# Mutating a minibinder against ribosomal protein bL19

The target is large ribosomal subunit protein bL19 from Rickettsia rickettsii: MNIIDRFEQENISKRTANKKIPDFEAGDTVKVTVKIVDRSIEKDGKEKLTERFQAYEGVVIAKRNRGITSSFLVRKISHGEGVERRFMTYSPIVHSIDVVKYGVVRRAKLYYLRNRSGKSARIKERHIPIAKTKAAKA

The starting design is a 69-residue minibinder: GEEEDEDDEEERALLEAEFRRLIQAIERRYDYILYNDVDDISDDELDRLLDGTDDLKRQLEDVDRRMQR

The two are predicted to dock like this:
Amino acid sequence: MNIIDRFEQENISKRTANKKIPDFEAGDTVKVTVKIVDRSIEKDGKEKLTERFQAYEGVVIAKRNRGITSSFLVRKISHGEGVERRFMTYSPIVHSIDVVKYGVVRRAKLYYLRNRSGKSARIKERHIPIAKTKAAKA
Amino acid sequence: GEEEDEDDEEERALLEAEFRRLIQAIERRYDYILYNDVDDISDDELDRLLDGTDDLKRQLEDVDRRMQR
């Protein structure tokens, strides 16, 4: 293992010490829980930090594996419109990622879903989780 | 002239300083990239940042090789 690989693993380990990143691929439906920190100044001048969580659930339409800078793009329909959001896999704002459904797809990138709706945008569900091919140790 | 003992020690000290500089530069880029998805940076800007980080990593790998001779 070269020096770059060790450096990257140290950075990933630091950022995953308190959370597990599941195995997932394009075509899977994930629920991303985002931590939002609101910063305000109270009347006495003291800084107050308030934490809250938002869930973002949708289909992974692209996933980039790039070590500490890995990212993925999640698409959902919100109020009748397609919305997409990129998440950095190891971002501190990503509190958790949960795989809701495993999909069967023929492509690594699912940008074509931007132009589809209803049944033509459905992804066939697979019941053999991809996560088992990378067997997490208990 | 190929008197390596003193030149090697000076060259190694310079390489070690550059190694530390590159580590710090890459870590600053990671911090920016990982927190900046809250600020909705464009796909093009993200790609430029990632390419720049890859350049720094290549430089780090080169410095590491030269430190090991």

The target site includes a helical patch around I3, I4 and F7, beside strands and loops bearing I68, T69, M88 and the positively charged R64, R66 and R86. The binder meets it with two helices and their connecting loop. All structures and binding outcomes here are computed, and none is experimentally tested.

Each design mutates the incumbent, the best binder so far, and is compared with it.

## Design 1: I33W

Binder I33, in helix 1, only grazes target M88. Will I33W let the binder engage the target more strongly?

Result: No, less strongly, by prediction, so the incumbent stays. The tryptophan rests against target M88, but binder D31 loses its salt bridge to target R15. The bulky ring may disturb the surrounding fit.

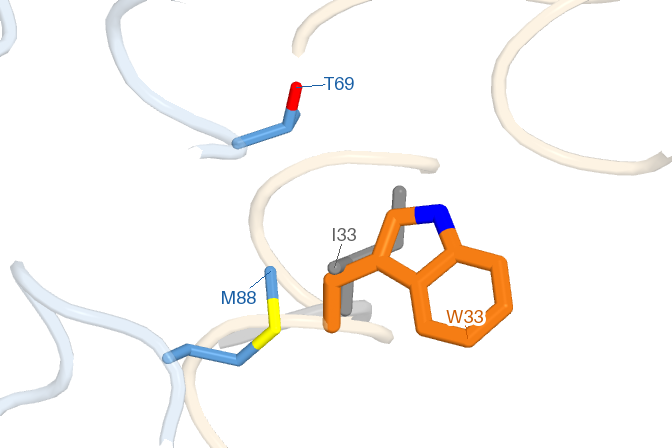
I33W near target T69 and M88, with the old side chain gray, the new one orange and target residues blue. Throughout, dashed lines are the polar contacts of just the one model drawn; the text follows the consensus of the predictions, so the two can differ.

## Design 2: E27I/Y30W/L34D

In binder helix 1, E27 touches target F7, while Y30 contacts target F7, N11, I68 and T69 and hydrogen-bonds to E8. Binder L34 lies against target R15, I68, M88 and S91. Would E27I/Y30W/L34D make the binder better?

Result: Probably not; it looks worse in the model and is dropped. The isoleucine and tryptophan both meet target F7. The aspartate pairs with target R15 but gives up I68 and M88. Losing that nonpolar cover may hurt, although this design isolates no single mutation.

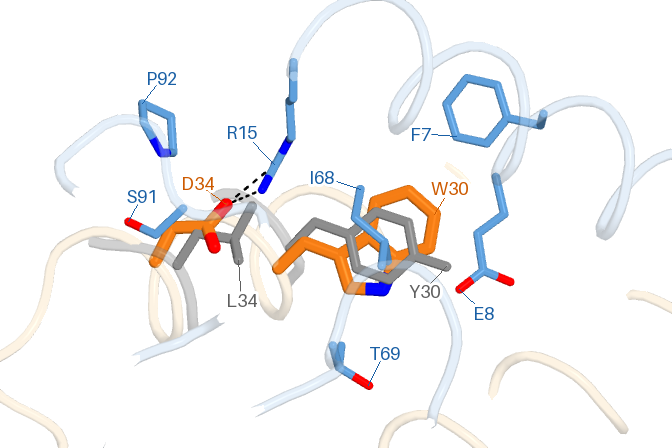
L34D and Y30W with target F7, E8, R15, I68 and S91.

## Design 3: I33W/L50Q

Binder I33 skims target M88, and binder L50, in helix 2, leans on target R66 and T69. Compared with the incumbent, does I33W/L50Q have improved binding?

Result: No, predicted binding declines slightly, and neither mutation is kept. The tryptophan contacts target T69 and M88, and the glutamine hydrogen-bonds to T69. The setback is milder than with I33W alone, suggesting that position 50 accepts a polar side chain.

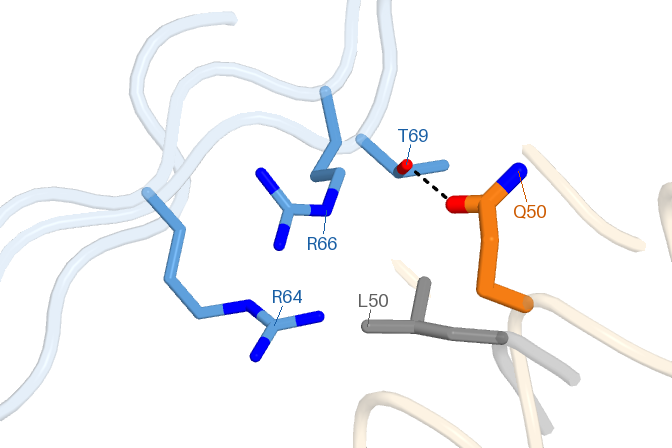
L50Q with target R64, R66 and T69.

## Design 4: Y30W

Binder Y30 sits among target F7, N11, I68 and T69, with a hydrogen bond to E8. Briefly: what does Y30W do to binding?

Result: It improves predicted binding and joins the incumbent. The tryptophan lies against target F7, E8, N11 and I68. Its broader ring plausibly outweighs the lost hydrogen bond and T69 contact. This points to the accompanying mutations as the trouble in design 2.

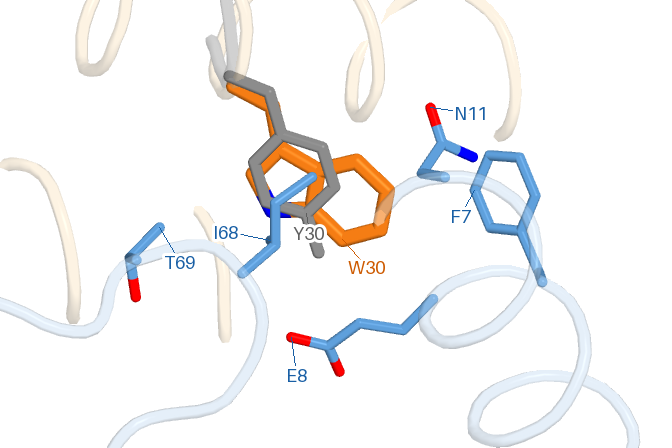
Y30W with target F7, E8, N11, I68 and T69.

## Design 5: E27L

Binder E27, in helix 1, rests against target F7. Does E27L compromise recognition of the target?

Result: No, predicted recognition is essentially unaffected, and the incumbent stays. Leucine also touches target F7, so the charge here seems dispensable. That makes L34D the likelier liability in design 2.

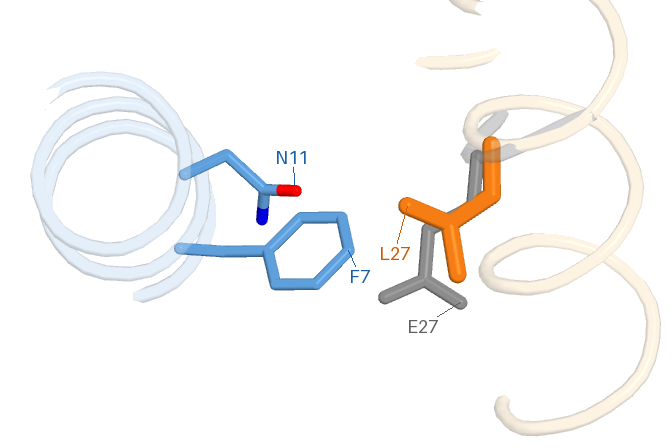
E27L with target F7 and N11.

## Design 6: I23M

Binder I23, a helical turn from position 27, also contacts target F7. Suppose you are deciding whether to order the I23M variant: does it bind better or worse than the incumbent?

Result: Better; predicted binding improves slightly, and I23M is carried forward. Methionine keeps the same partner, and its flexible, unbranched chain may fit the aromatic ring more comfortably.

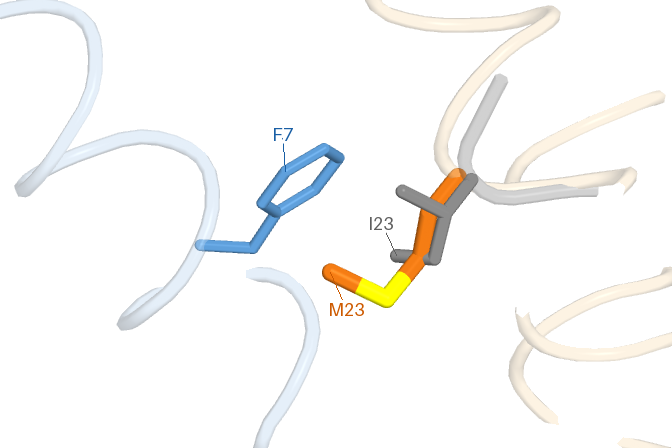
I23M beside target F7.

## Design 7: V38P

In the binder's loop, V38 contacts target R86 and M88 and makes a backbone hydrogen bond to R86. Will V38P let the binder engage the target more strongly?

Result: No, about as strongly in the model, so valine stays. Proline, which has no backbone NH, loses the hydrogen bond and meets target R86 and F87. The new contact may offset the losses.

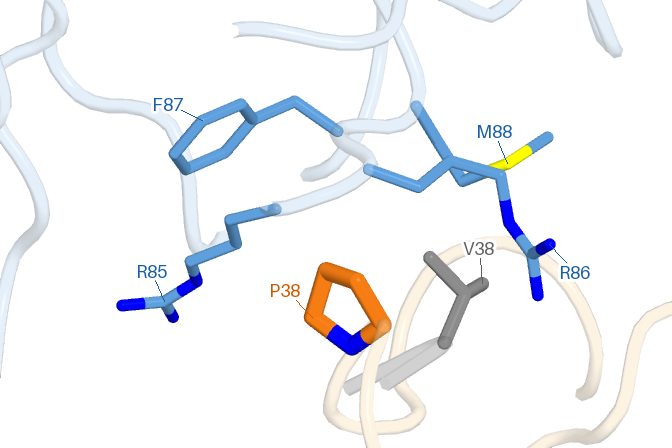
V38P with target R85, R86, F87 and M88.

## Design 8: I41F

Binder I41, also in the loop, hydrogen-bonds through its backbone to target R86. Would I41F make the binder better?

Result: Probably not; predicted binding looks unchanged, and the incumbent stands. Phenylalanine finds no lasting partner, and binder V38 also loses its backbone bond to target R86. These loop bonds may contribute little.

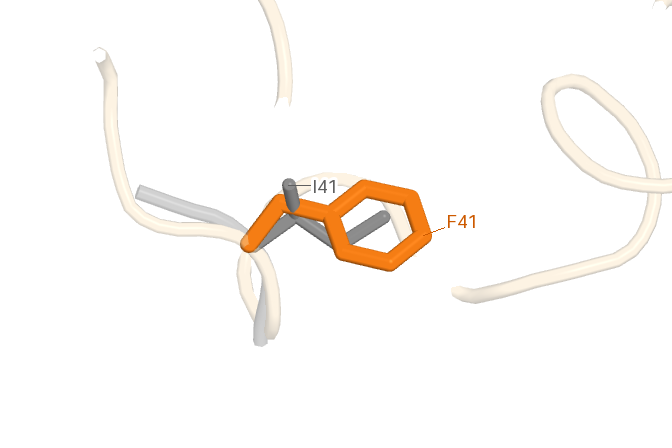
I41F, with no target residue close enough to be drawn.

## Design 9: E18R/V38H/L50D

Binder E18, in helix 1, has no consistent target contact. Binder V38 touches target R86 and M88, and binder L50 touches target R66 and T69. Compared with the incumbent, does E18R/V38H/L50D have improved binding?

Result: Yes, predicted binding improves, and all three are kept. The aspartate forms a salt bridge with target R64 and a hydrogen bond to T69. The histidine rests on target M88, while the new arginine stays unengaged. An acid beside the target's arginines is a plausible explanation, but the credit cannot be divided.

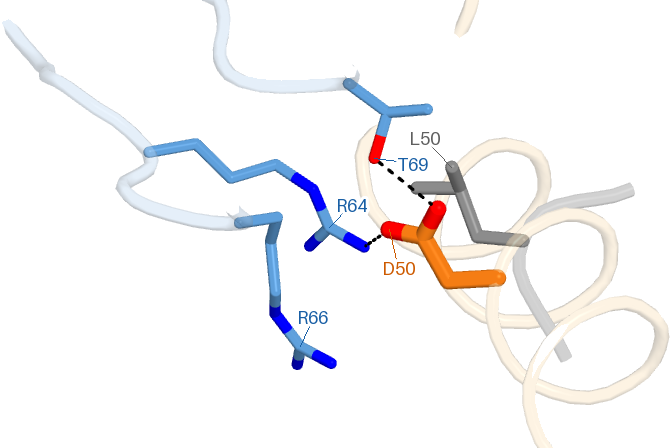
L50D with target R64, R66 and T69.

## Design 10: F19K/D37G

Binder F19, in helix 1, contacts target I3. Binder D37, at that helix's end, forms a salt bridge with target R85. Briefly: what does F19K/D37G do to binding?

Result: It improves predicted binding slightly, giving a new incumbent. Lysine still meets target I3, and glycine just brushes target R86 and M88. Binder H38 gains contact with target F87 and hydrogen bonds to the backbone of R86 and M88. Glycine may let the loop settle, though neither mutation is tested alone.

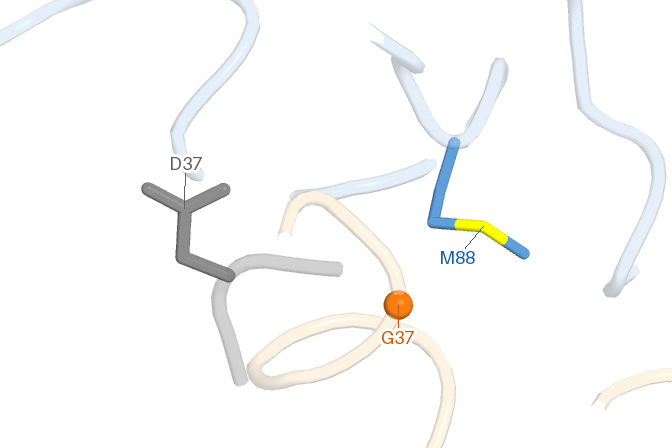
D37G near target M88, with the old binder laid onto the new pose.

## Design 11: I41K/S42Y/D47Q

In the binder's loop, I41 makes a backbone bond to target R86, which binder S42 lightly touches. Binder D47, in helix 2, forms salt bridges with target R64 and R66. Does I41K/S42Y/D47Q compromise recognition of the target?

Result: Yes, predicted recognition is compromised, and the design is dropped. Lysine and tyrosine find no stable partners, and glutamine merely skims target R64. Removing the acid's salt bridges is a likely cost, though the loop mutations may contribute.

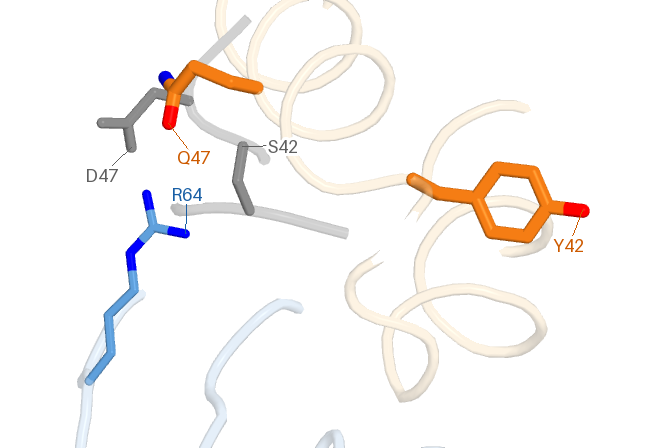
D47Q and S42Y with target R64, the old binder laid onto the new pose.

## Design 12: E61Q

Binder E61, in helix 2, hydrogen-bonds to target N2 and lies against I4. If you were ordering a variant, would you expect E61Q to bind better or worse than the incumbent?

Result: Neither; predicted binding is about the same, so glutamate stays. Glutamine makes only faint contact with target N2 and I4, suggesting that the original hydrogen bond matters little.

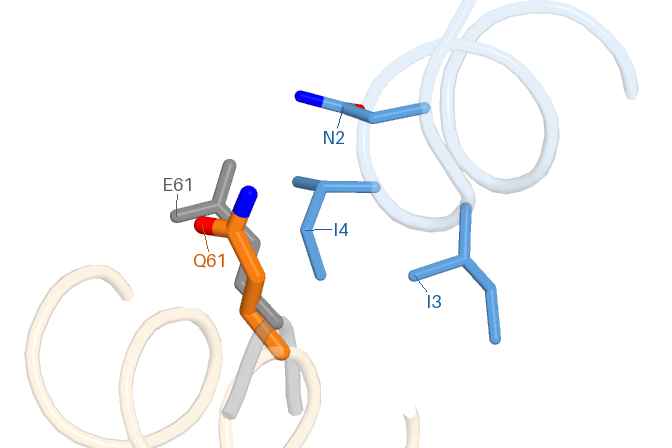
E61Q with target N2, I3 and I4.

## Design 13: E2N/E61Q

Binder E2, near the chain's start, has no regular partner, while binder E61 meets target N2 and I4. Will E2N/E61Q let the binder engage the target more strongly?

Result: No, about as strongly by prediction, and neither is kept. The new asparagine stays free, and glutamine again grazes its neighbours. Binder H38 loses its bonds to the backbone of target R86 and M88, while its own backbone gains one to R86, so the loop seems to have alternative fits.

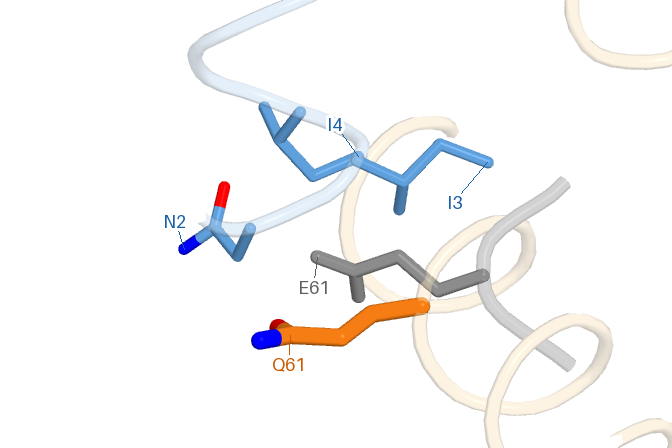
E61Q beside target N2, I3 and I4.

## Design 14: I41F/E61Q

Binder I41 bonds through its backbone to target R86, and binder E61 contacts target N2 and I4. Would I41F/E61Q make the binder better?

Result: Probably not; it looks unchanged in the model, and the incumbent remains. Here phenylalanine retains the backbone bond, and glutamine rests on target I4. Binder H38 again loses its bonds to the target backbone without evident cost.

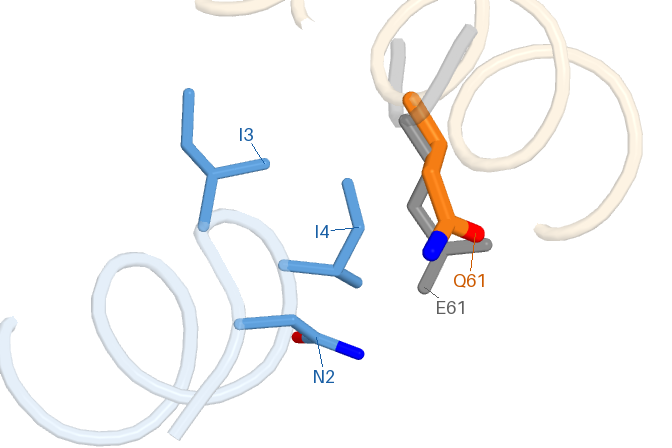
E61Q near target N2, I3 and I4.

## Design 15: W30H/H38L/D64I

Binder W30 contacts target F7, E8, N11 and I68. Binder H38 touches target F87, M88, S91 and I93, hydrogen-bonding to S91 and the backbone of R86 and M88. Binder D64, in helix 2, meets target I3. Compared with the incumbent, does W30H/H38L/D64I have improved binding?

Result: No, predicted binding declines sharply, and the design is discarded. Binder H30 reaches only target I68 and T69, and binder L38 keeps only target F87 and I93. The isoleucine still meets target I3. Shrinking the ring at 30 and stripping the polar contacts at 38 could both hurt, but their effects are not separated.

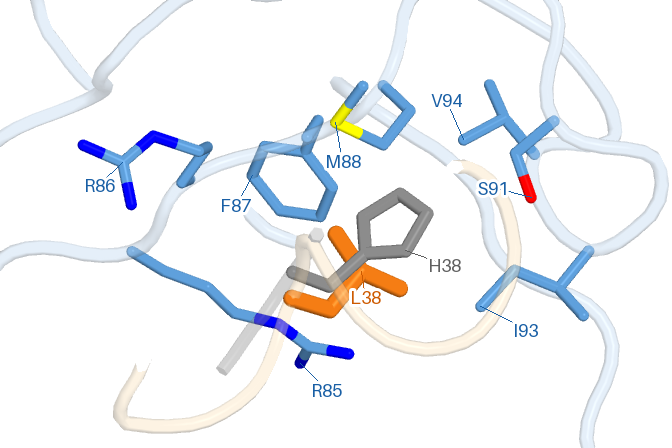
H38L with target R86, F87, M88, S91 and I93.

## Design 16: D62A

Binder D62, in helix 2, makes no sustained target contact. Briefly: what does D62A do to binding?

Result: No appreciable effect is predicted, and the incumbent stays. Alanine is equally unengaged, probably because this position lies outside the interface.

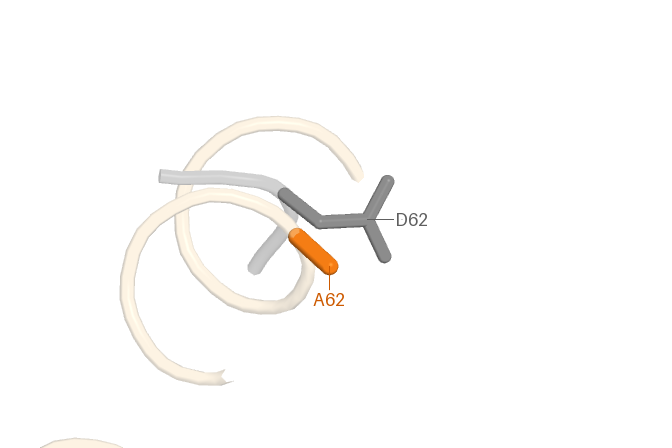
D62A, with no target residue close enough to be drawn.

## What this target wants from a binder

The best binder is design 10, which carries E18R/F19K/I23M/Y30W/D37G/V38H/L50D: GEEEDEDDEEERALLEARKRRLMQAIERRWDYILYNGHDDISDDELDRLDDGTDDLKRQLEDVDRRMQR

It is predicted to bind far better than the starting design, with a confidently modelled interface.

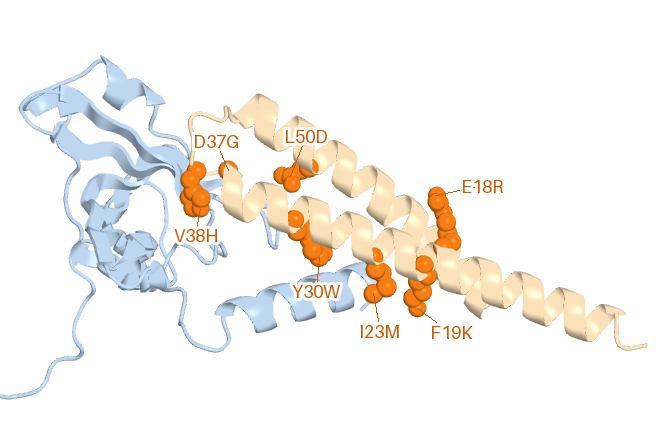
The whole final complex, with the target pale blue, the binder pale orange and side chains that differ from the start as orange spheres.

The predictions favor a large aromatic at binder position 30, where tryptophan spans target F7 and I68 and gives the clearest gain from a single mutation. Methionine at 23 adds a little against target F7, and position 34 probably suits a nonpolar side chain such as leucine.

Along binder helix 2, they favor acids facing target R64 and R66. Binder D47 and D50 pair with both, and binder D51 and D54 with the latter. In and beside the loop, the best design has histidine at 38 and glycine at 37, although the histidine's bonds to the target backbone appear expendable. Support for the residues at 34, 37, 38, 47 and 50 comes from combined mutations and is less certain.

The substitutions tried at binder positions 2, 61 and 62 make little predicted difference, as do E27L and I41F. The predictions argue against tryptophan at 33, and against combinations that put an acid at 34, neutralize 47, or shrink the ring at 30 while making 38 nonpolar.